Editing a minibinder against a DUF5615 domain-containing protein

The binder covers a surface made of strand edges, two helical stretches and the loop between them, on a DUF5615 domain-containing protein from Alphaproteobacteria. All structures here are predicted, and every binding outcome is computed from them rather than measured.

Target sequence: MKFLIDANLPDQLTREFVDAGHECTHVETILPRYSPDTTIARIANETGAVVVSRDSDYAQFSRDGLLTAPLIWVRLGNLRRAALAAAIRSRLPAIINSIEAGERIIVIR

Starting binder, 69 residues: QKIFKYKLFGSTFEIIIDDNYITFYNADKKSIVLRVDRKGYEPYVKEEDGKKYLYIFYKDRPLKLELLQ

A model of the two together, with the target as the first chain:
Amino acid sequence: MKFLIDANLPDQLTREFVDAGHECTHVETILPRYSPDTTIARIANETGAVVVSRDSDYAQFSRDGLLTAPLIWVRLGNLRRAALAAAIRSRLPAIINSIEAGERIIVIR
Amino acid sequence: QKIFKYKLFGSTFEIIIDDNYITFYNADKKSIVLRVDRKGYEPYVKEEDGKKYLYIFYKDRPLKLELLQ
């Protein structure tokens, strides 16, 4: 599975997806800083990548049909980077199952 | 005009650089995903460990892309 991590999440998060056997790229490695959310949505739609973001704008894009790729919407509080990575790692099998079951927006609380 | 190719999630992407713009293009979909003003960016190619990379300086950090041969 392919994952595209938005700029509002740390680059270190990519390791959790890669360690689980998935392709993962952080947007800052492929796009200039401050690239529009619509560019990220377009890349995700065109490549089949799952968007991973804290930004509610992607949930709205999904409802509006602008984002057709799945969304992992991270709504965890202000966790330190290590705690965030652990929270994602522990939830990742359930997240993958939800995506494979056809869920379009997976909220992580 | 210079065209540099790289892979992203199995798709072939191109960076197209001319006098006015840097264009990020998905060649597999024939889709412009981003176009930015050329002014203020400094692209260059560097070989490291036998691989070619396109560096695009913007703001305070470079974008580094491994090129297809």
């Amino acid at each position: 599975m392919k994952f595209l991590i938005d700029a509002n999440l740390p680059d270190q998060l990519t390791r959790e997806f890669v360690d689980a056997g998935h392709e993962c790229t952080h947007v800052e490695t492929i796009l200039p800083r401050y690239s529009p959310d619509t560019t990220i949505a377009r890349i995700a739609n065109e490549t089949g990548a799952v968007v991973v973001s804290r930004d509610s704008d992607y949930a709205q894009f999904s409802r509006d049909g602008l984002l057709t790729a799945p969304l992992i919407w991270v709504r965890l509080g202000n966790l330190r980077r290590a705690a965030l990575a652990a929270a994602i790692r522990s939830r990742l099998p359930a997240i993958i199952n939800s995506i494979e079951a056809g869920e379009r927006i997976i909220v992580i609380r | 005009q210079k065209i540099f190719k790289y892979k992203l999630f199995g798709s072939t992407f191109e960076i197209i650089i001319d006098d006015n713009y840097i264009t990020f293009y998905n060649a597999d979909k024939k889709s412009i995903v981003l176009r930015v003003d050329r002014k203020g960016y400094e692209p260059y190619v560097k070989e490291e460990d036998g691989k070619k990379y396109l560096y695009i300086f913007y703001k305070d950090r470079p974008l580094k892309l491994e090129l297809l041969q």

On the target, the strand residues run from Lys2 to Leu4 and from Glu23 to Thr25. Helical Glu28 to Ile30 lead into a loop carrying Leu31, Pro32 and Arg33, and the second helical stretch presents Thr39, Arg42, Ile43, Glu46 and Thr47. Every edit is in the binder, and each mutant is compared with the working design, the best so far.

1. Leu63 to Arg leaves predicted affinity about as it is. On binder strand 7, the leucine lies against target Thr29, Ile30 and Leu31, whereas the arginine forms salt bridges with target Asp11 and Glu28. Charge pairing seems roughly to repay the lost hydrophobic contact, and the starting binder remains the working design.

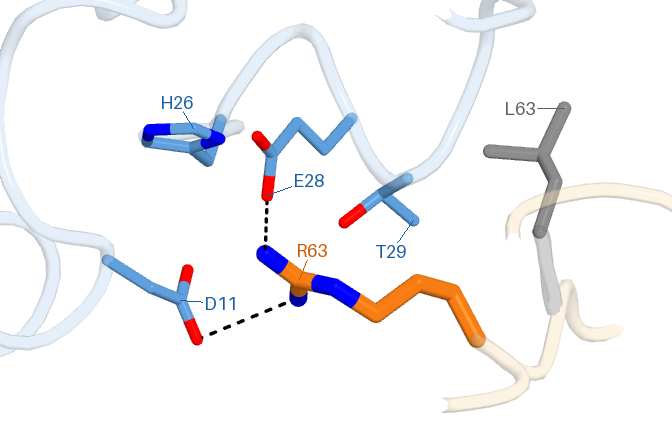
Leu63 to Arg near target Asp11, Glu28 and Thr29, with the old binder laid onto the new pose, the old side chain gray, the new one orange and target residues blue. Only one of the repeated predictions is pictured each time, with dashes for its possible hydrogen bonds; the text counts only contacts that most of the models share.

2. Following Leu63 to Ile, the modelled complex is more stable. The side chain shifts from target Thr29, Ile30 and Leu31 to Ile30, Leu31 and Pro32. Binder Lys64 gains a backbone hydrogen bond with target Thr29, while binder Phe24 and Tyr41 reach target Leu31 and Pro32, respectively. Beta-branched residues favor strands, so isoleucine probably seats this one better. The edit enters the working design.

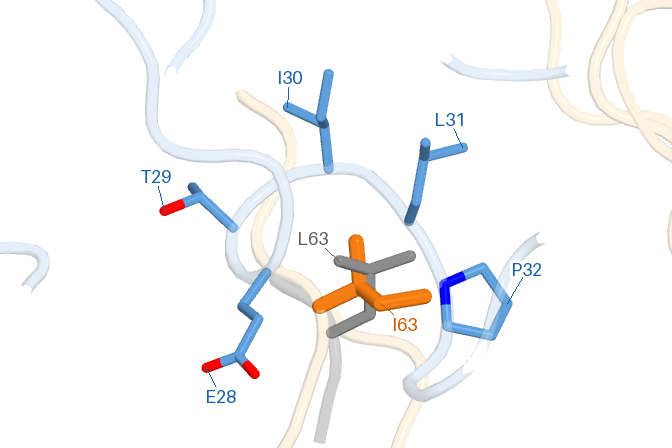
Leu63 to Ile, with target Glu28 through Pro32.

3. Adding Phe24 to Trp and Lys29 to Arg loosens the predicted grip. On strand 3, tryptophan keeps the phenylalanine's contacts with target Leu31 and Pro32 and hydrogen-bonds to the Ile30 backbone. The loop arginine stays against target Glu46 and bonds to its backbone. However, binder Val33 loses its backbone bond to target Thr39, perhaps because the added bulk shifts the sheet. Neither edit is kept.

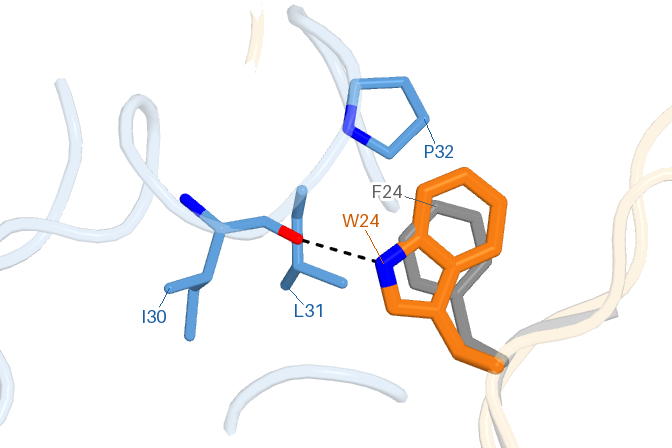
Phe24 to Trp, with target Ile30, Leu31 and Pro32.

4. Arg61 to His with Pro62 to Ile improves predicted affinity. The arginine, on strand 7, touches target Glu28 but sits near the like charge of target Arg33. Histidine, mostly neutral, nestles against Glu28, Pro32 and Arg33 and hydrogen-bonds to the backbones of target Glu28 and Leu31. Position 62 only grazes Glu28 either way. Relief of repulsion and a more regular strand without proline could both contribute, and both edits are carried forward.

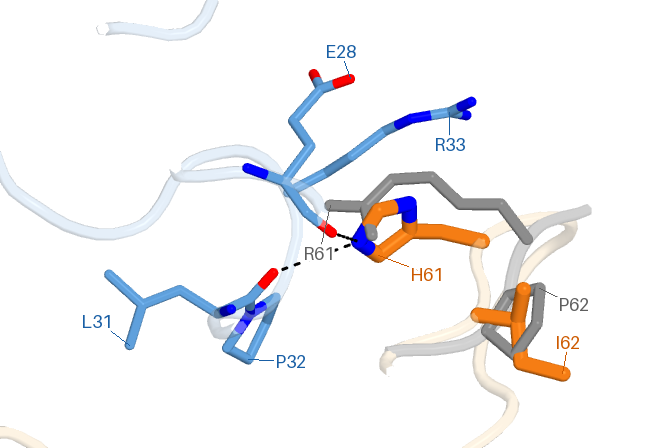
Arg61 to His and Pro62 to Ile, with target Glu28, Leu31, Pro32 and Arg33.

5. With Leu8 to Met and Ser11 to Val, the complex is predicted to be less stable. On strand 1, methionine adds target Thr25 to the leucine's contact with Ile30. On strand 2, valine rests on target Thr47, which serine hardly reaches. Binder Val33, though, loses its hold on target Thr39 and Arg42, which may outweigh those gains. The pair is dropped.

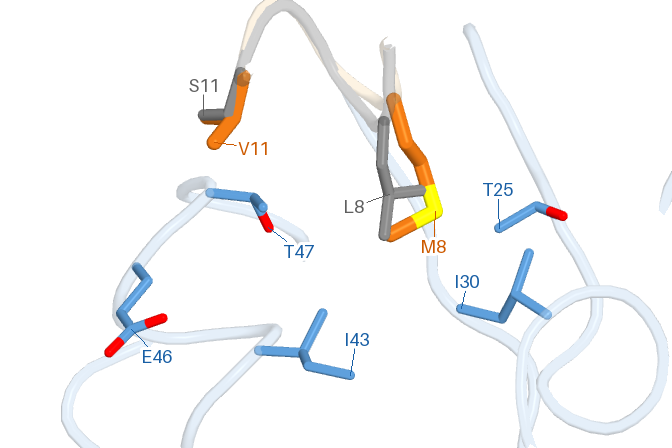
Leu8 to Met and Ser11 to Val, with target Thr25, Ile30, Glu46 and Thr47.

6. Grafting on Ser31 to Thr and Val33 to Leu, both in strand 4, weakens the modelled grip. Leucine preserves the valine's contacts with target Thr39, Arg42 and Ile43, but threonine does not keep the serine's hydrogen bond to target Glu46. Binder Asn26 and Lys29 also let go of Glu46. Disruption of this polar cluster is a plausible cause, though neither edit is isolated. Both are discarded.

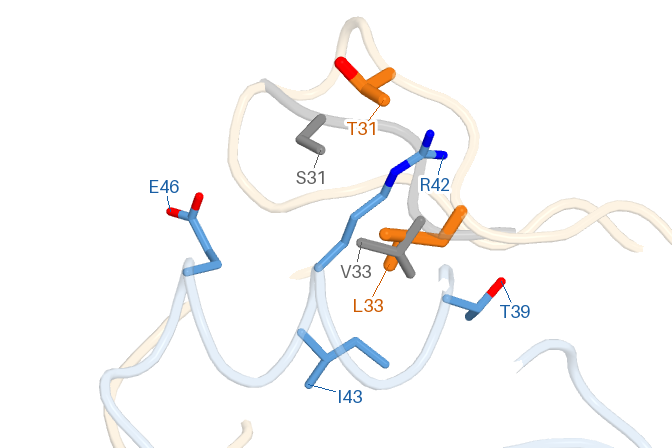
Ser31 to Thr and Val33 to Leu, with target Thr39, Arg42, Ile43 and Glu46.

7. Phe9 to Leu with Lys29 to Asn lowers predicted affinity. The phenylalanine reaches from a binder loop into a pocket formed by target Lys2 to Leu4, Glu23 to Thr25, Thr47 and Ala49. Leucine keeps the backbone bond to Lys2 but misses Phe3 and Ala49. Asparagine hydrogen-bonds to target Glu46 as binder Ser31 stops doing so. An underfilled pocket or this rearrangement could be responsible, and the working design stands.

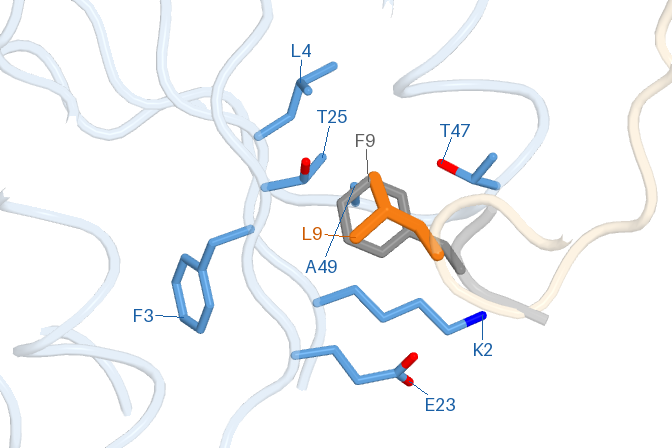
Phe9 to Leu, with target Lys2, Phe3, Leu4, Thr25, Thr47 and Ala49.

8. After Val33 to Lys, the computed complex is less stable. Valine lies on target Arg42 and Ile43 with its backbone bonded to Thr39, while lysine finds no lasting contact. Binder Lys29 and Ser31 also lose target Glu46. A positive charge probably suits this hydrophobic spot beside an arginine poorly, so valine stays.

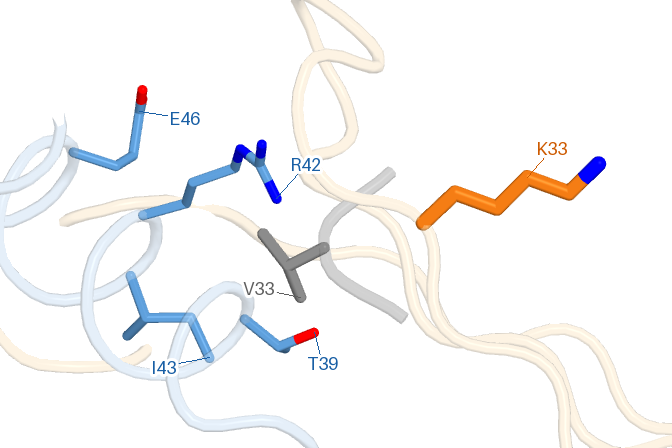
Val33 to Lys, with target Thr39, Arg42, Ile43 and Glu46.

9. Introducing Leu34 to Ile and Tyr41 to Leu greatly loosens the predicted grip. On strand 4, isoleucine keeps target Pro32 but exchanges Pro36 for Ser35. The loop tyrosine's contact with Pro32 disappears with leucine. Binder Val33 switches its backbone bond from target Thr39 to Arg42, and binder Ser31 releases target Glu46, suggesting that the strand has slipped. Neither edit is retained.

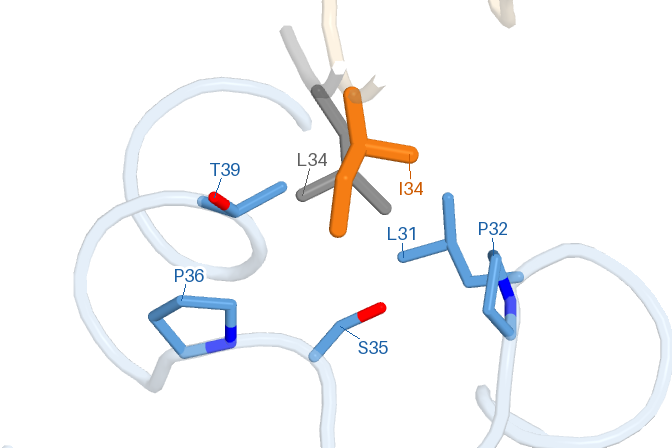
Leu34 to Ile, with target Pro32, Ser35, Pro36 and Thr39.

10. Ser31 to Arg with Leu65 to Phe sharply weakens predicted affinity. Arginine replaces the serine's hydrogen bond to target Glu46 with a salt bridge, and phenylalanine, on strand 7, stays on target Ile30. But binder His61 and Lys64 lose their bonds to the backbones of target Leu31 and Thr29, and binder Phe24 leaves Leu31. The larger side chains may pry the surfaces apart, and both are set aside.

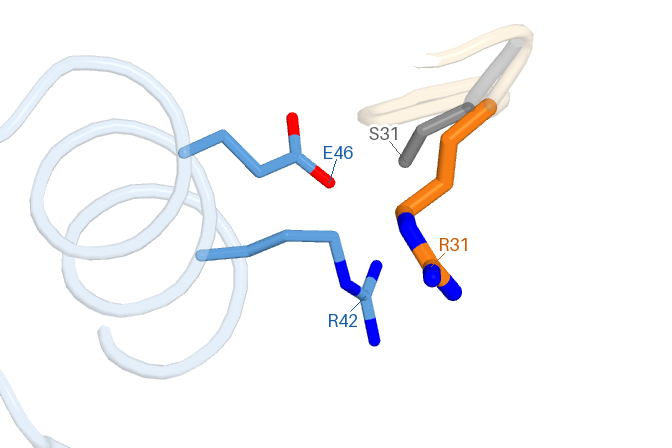
Ser31 to Arg, with target Arg42 and Glu46.

11. Following Lys29 to Asn and Ile32 to Trp, the modelled complex loses stability. Asparagine touches target Glu46 much as lysine does. Position 32, on strand 4, goes from brushing target Arg42 to bonding with it through the binder backbone. As in the earlier Asn29 mutant, binder Ser31 loses its bond to Glu46, which may be the cost, although a second edit is present both times. The working design is unchanged.

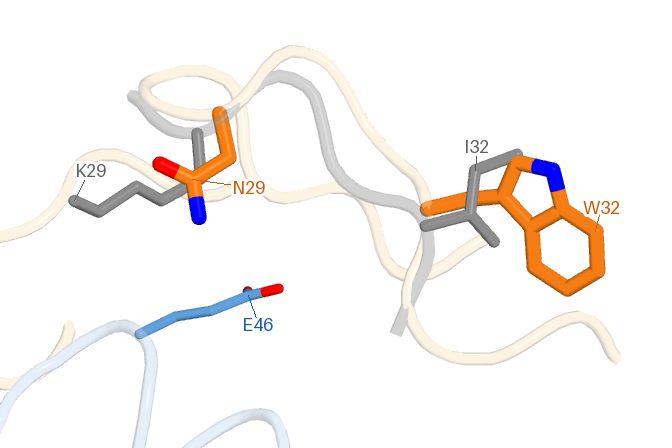
Lys29 to Asn and Ile32 to Trp, with target Glu46.

12. Leu65 to Val leaves the predicted grip about the same. The shorter side chain scarcely reaches target Ile30, while binder Leu8 picks up target Thr25 and binder Phe13 picks up target Ile43. Either these compensate or the leucine's contact matters little. Leucine stays.

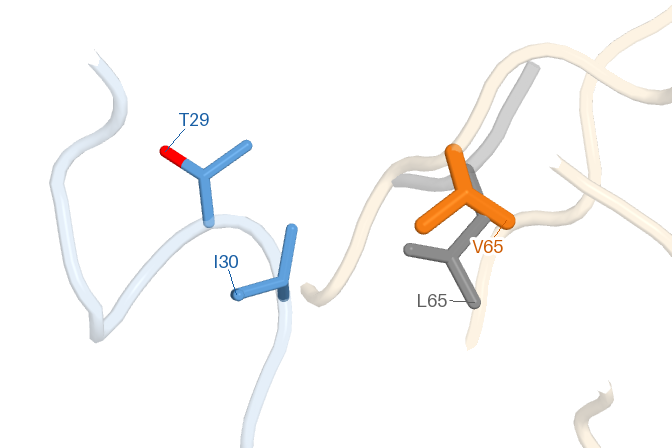
Leu65 to Val, with target Thr29 and Ile30.

13. Phe9 to Tyr reduces predicted affinity. The ring occupies much the same pocket, and tyrosine adds hydrogen bonds to target Thr25 and the backbones of Phe3, Cys24 and Thr25. The backbone bond to target Lys2 is lost. Burying a hydroxyl means stripping away its water, and the new bonds may not repay that cost. Phenylalanine is retained.

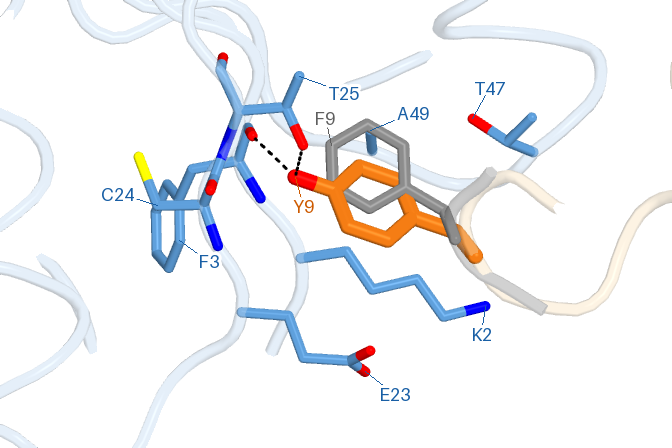
Phe9 to Tyr, with target Lys2, Phe3, Cys24, Thr25 and Thr47.

14. With Phe13 to Leu, the complex is predicted to be far less stable. The phenylalanine on strand 2 rests on target Thr47, while leucine only skims Glu46 and Thr47. Binder Lys29 and Ser31 lose target Glu46, and binder Asp28 ends up near that like charge. The ring appears to brace the neighboring polar contacts, a larger role than its own contact suggests. It stays.

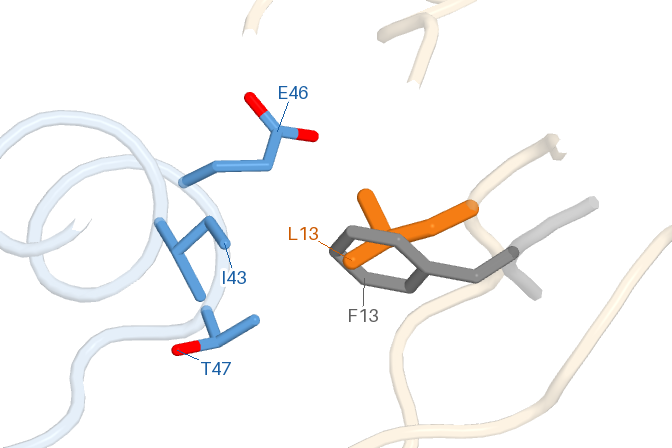
Phe13 to Leu, with target Ile43, Glu46 and Thr47.

15. Grafting on Phe13 to Gln and Ile63 to Ser loosens the computed grip severely. Glutamine gives up target Thr47, and serine makes only glancing contact with target Glu28 to Ile30, where isoleucine covers Ile30 to Pro32. Binder Val33 also loses target Thr39 and Arg42. Replacing Phe13 alone is already very costly in the models, so the serine's share is unclear. Both edits are dropped.

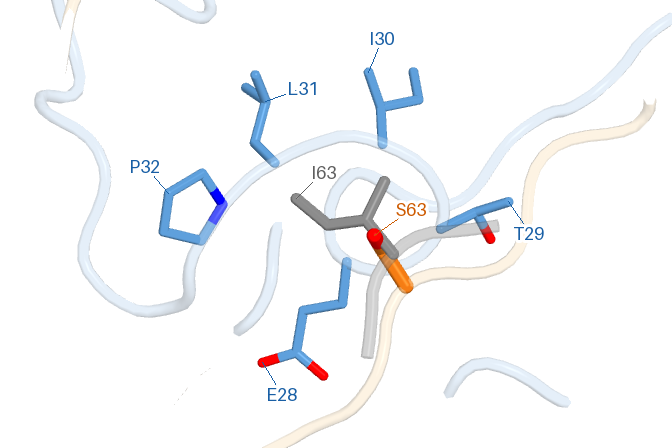
Ile63 to Ser, with target Glu28 through Pro32.

16. Phe9 to Tyr with Phe24 to Gln greatly weakens predicted affinity. Tyrosine makes its extra hydrogen bonds again, this time keeping the bond to target Lys2 but missing Leu4. Glutamine trades the ring's packing on target Leu31 and Pro32 for a bond to the Ile30 backbone. The drop exceeds that with tyrosine alone, suggesting that position 24 needs its hydrophobic contact. Neither edit is kept.

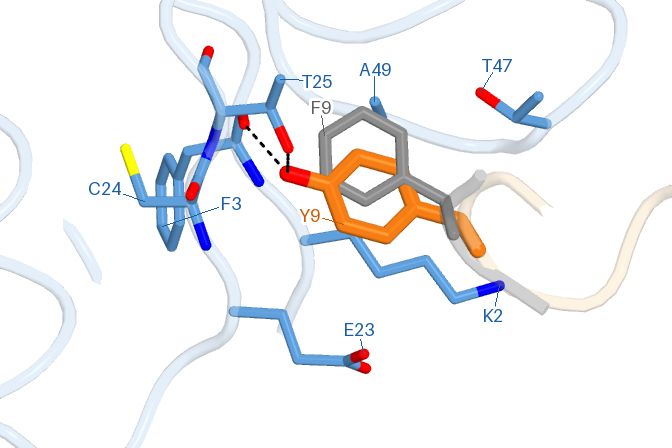
Phe9 to Tyr, with target Lys2, Phe3, Cys24, Thr25 and Ala49.

17. After Lys29 to Glu, the modelled complex is about equally stable. Glutamate lies against target Glu46 as lysine does, so charge seems unimportant at this loop position. Binder Asp60 gains a salt bridge with target Arg33, but that also appears in several weaker-ranked mutants and says little about outcome. Lysine stays.

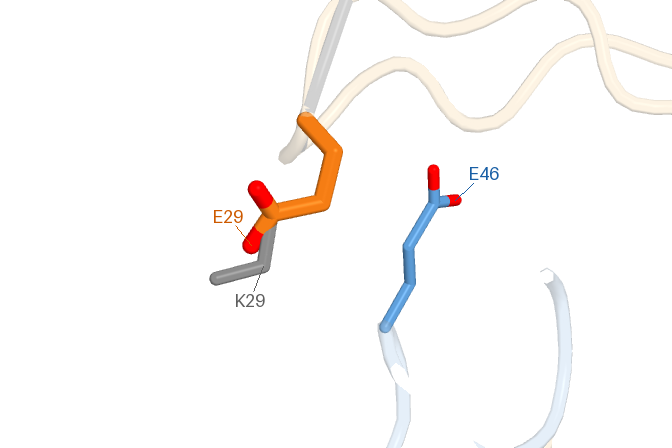
Lys29 to Glu, with target Glu46.

18. Adding Lys29 to Arg and Ile62 to Asn leaves the predicted grip essentially unchanged. Arginine adds a bond to the backbone of target Glu46, position 62 still only grazes target Glu28, and binder His61 loses its bond to target Leu31. Both positions look tolerant, which points to Trp24 as the likelier liability in the third mutant. The working design stands.

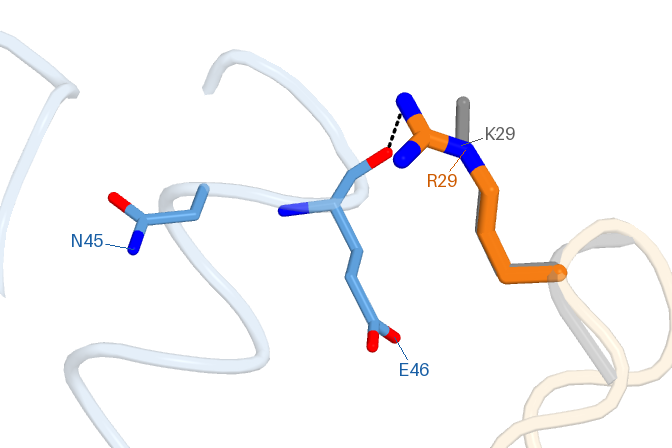
Lys29 to Arg, with target Asn45 and Glu46.

The best design overall is the fourth mutant, carrying Arg61 to His, Pro62 to Ile and Leu63 to Ile. It is predicted to bind far better than the start, with a confidently modelled interface.

Final binder: QKIFKYKLFGSTFEIIIDDNYITFYNADKKSIVLRVDRKGYEPYVKEEDGKKYLYIFYKDHIIKLELLQ

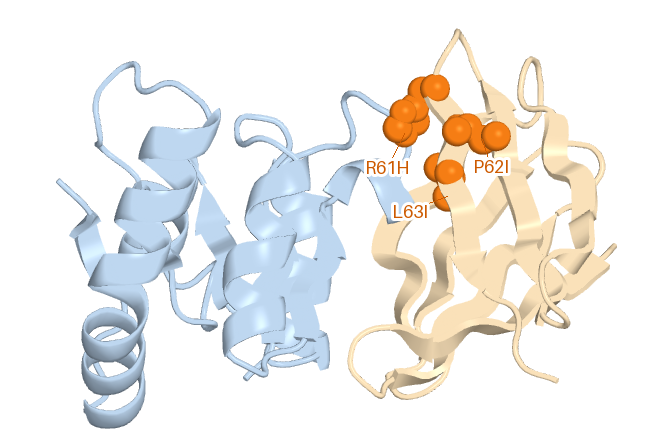
The whole final complex, with the target pale blue, the binder pale orange and side chains that differ from the start as orange spheres.

The predictions favor phenylalanine at three binder positions: 9, in the pocket beside target Phe3 and Ala49; 13, over target Thr47; and 24, against target Leu31 and Pro32. They favor isoleucine at 63, with histidine at 61 and no proline at 62, although those last two changes are only tested together. Along the target helix, they favor a hydrophobic residue such as Val33 beside target Arg42 and Ile43, and a small Ser31 bonded to target Glu46. Binder Leu34 and Tyr41 are best left together on target Pro32. Positions 29, 62 and 65 tolerate some variation.

The models argue against a hydroxyl on the ring at 9, a smaller residue at 13 and lysine at 33. An extra hydrogen bond or salt bridge is not in itself a predicted gain, particularly when it comes at the expense of hydrophobic packing or the existing backbone bonds.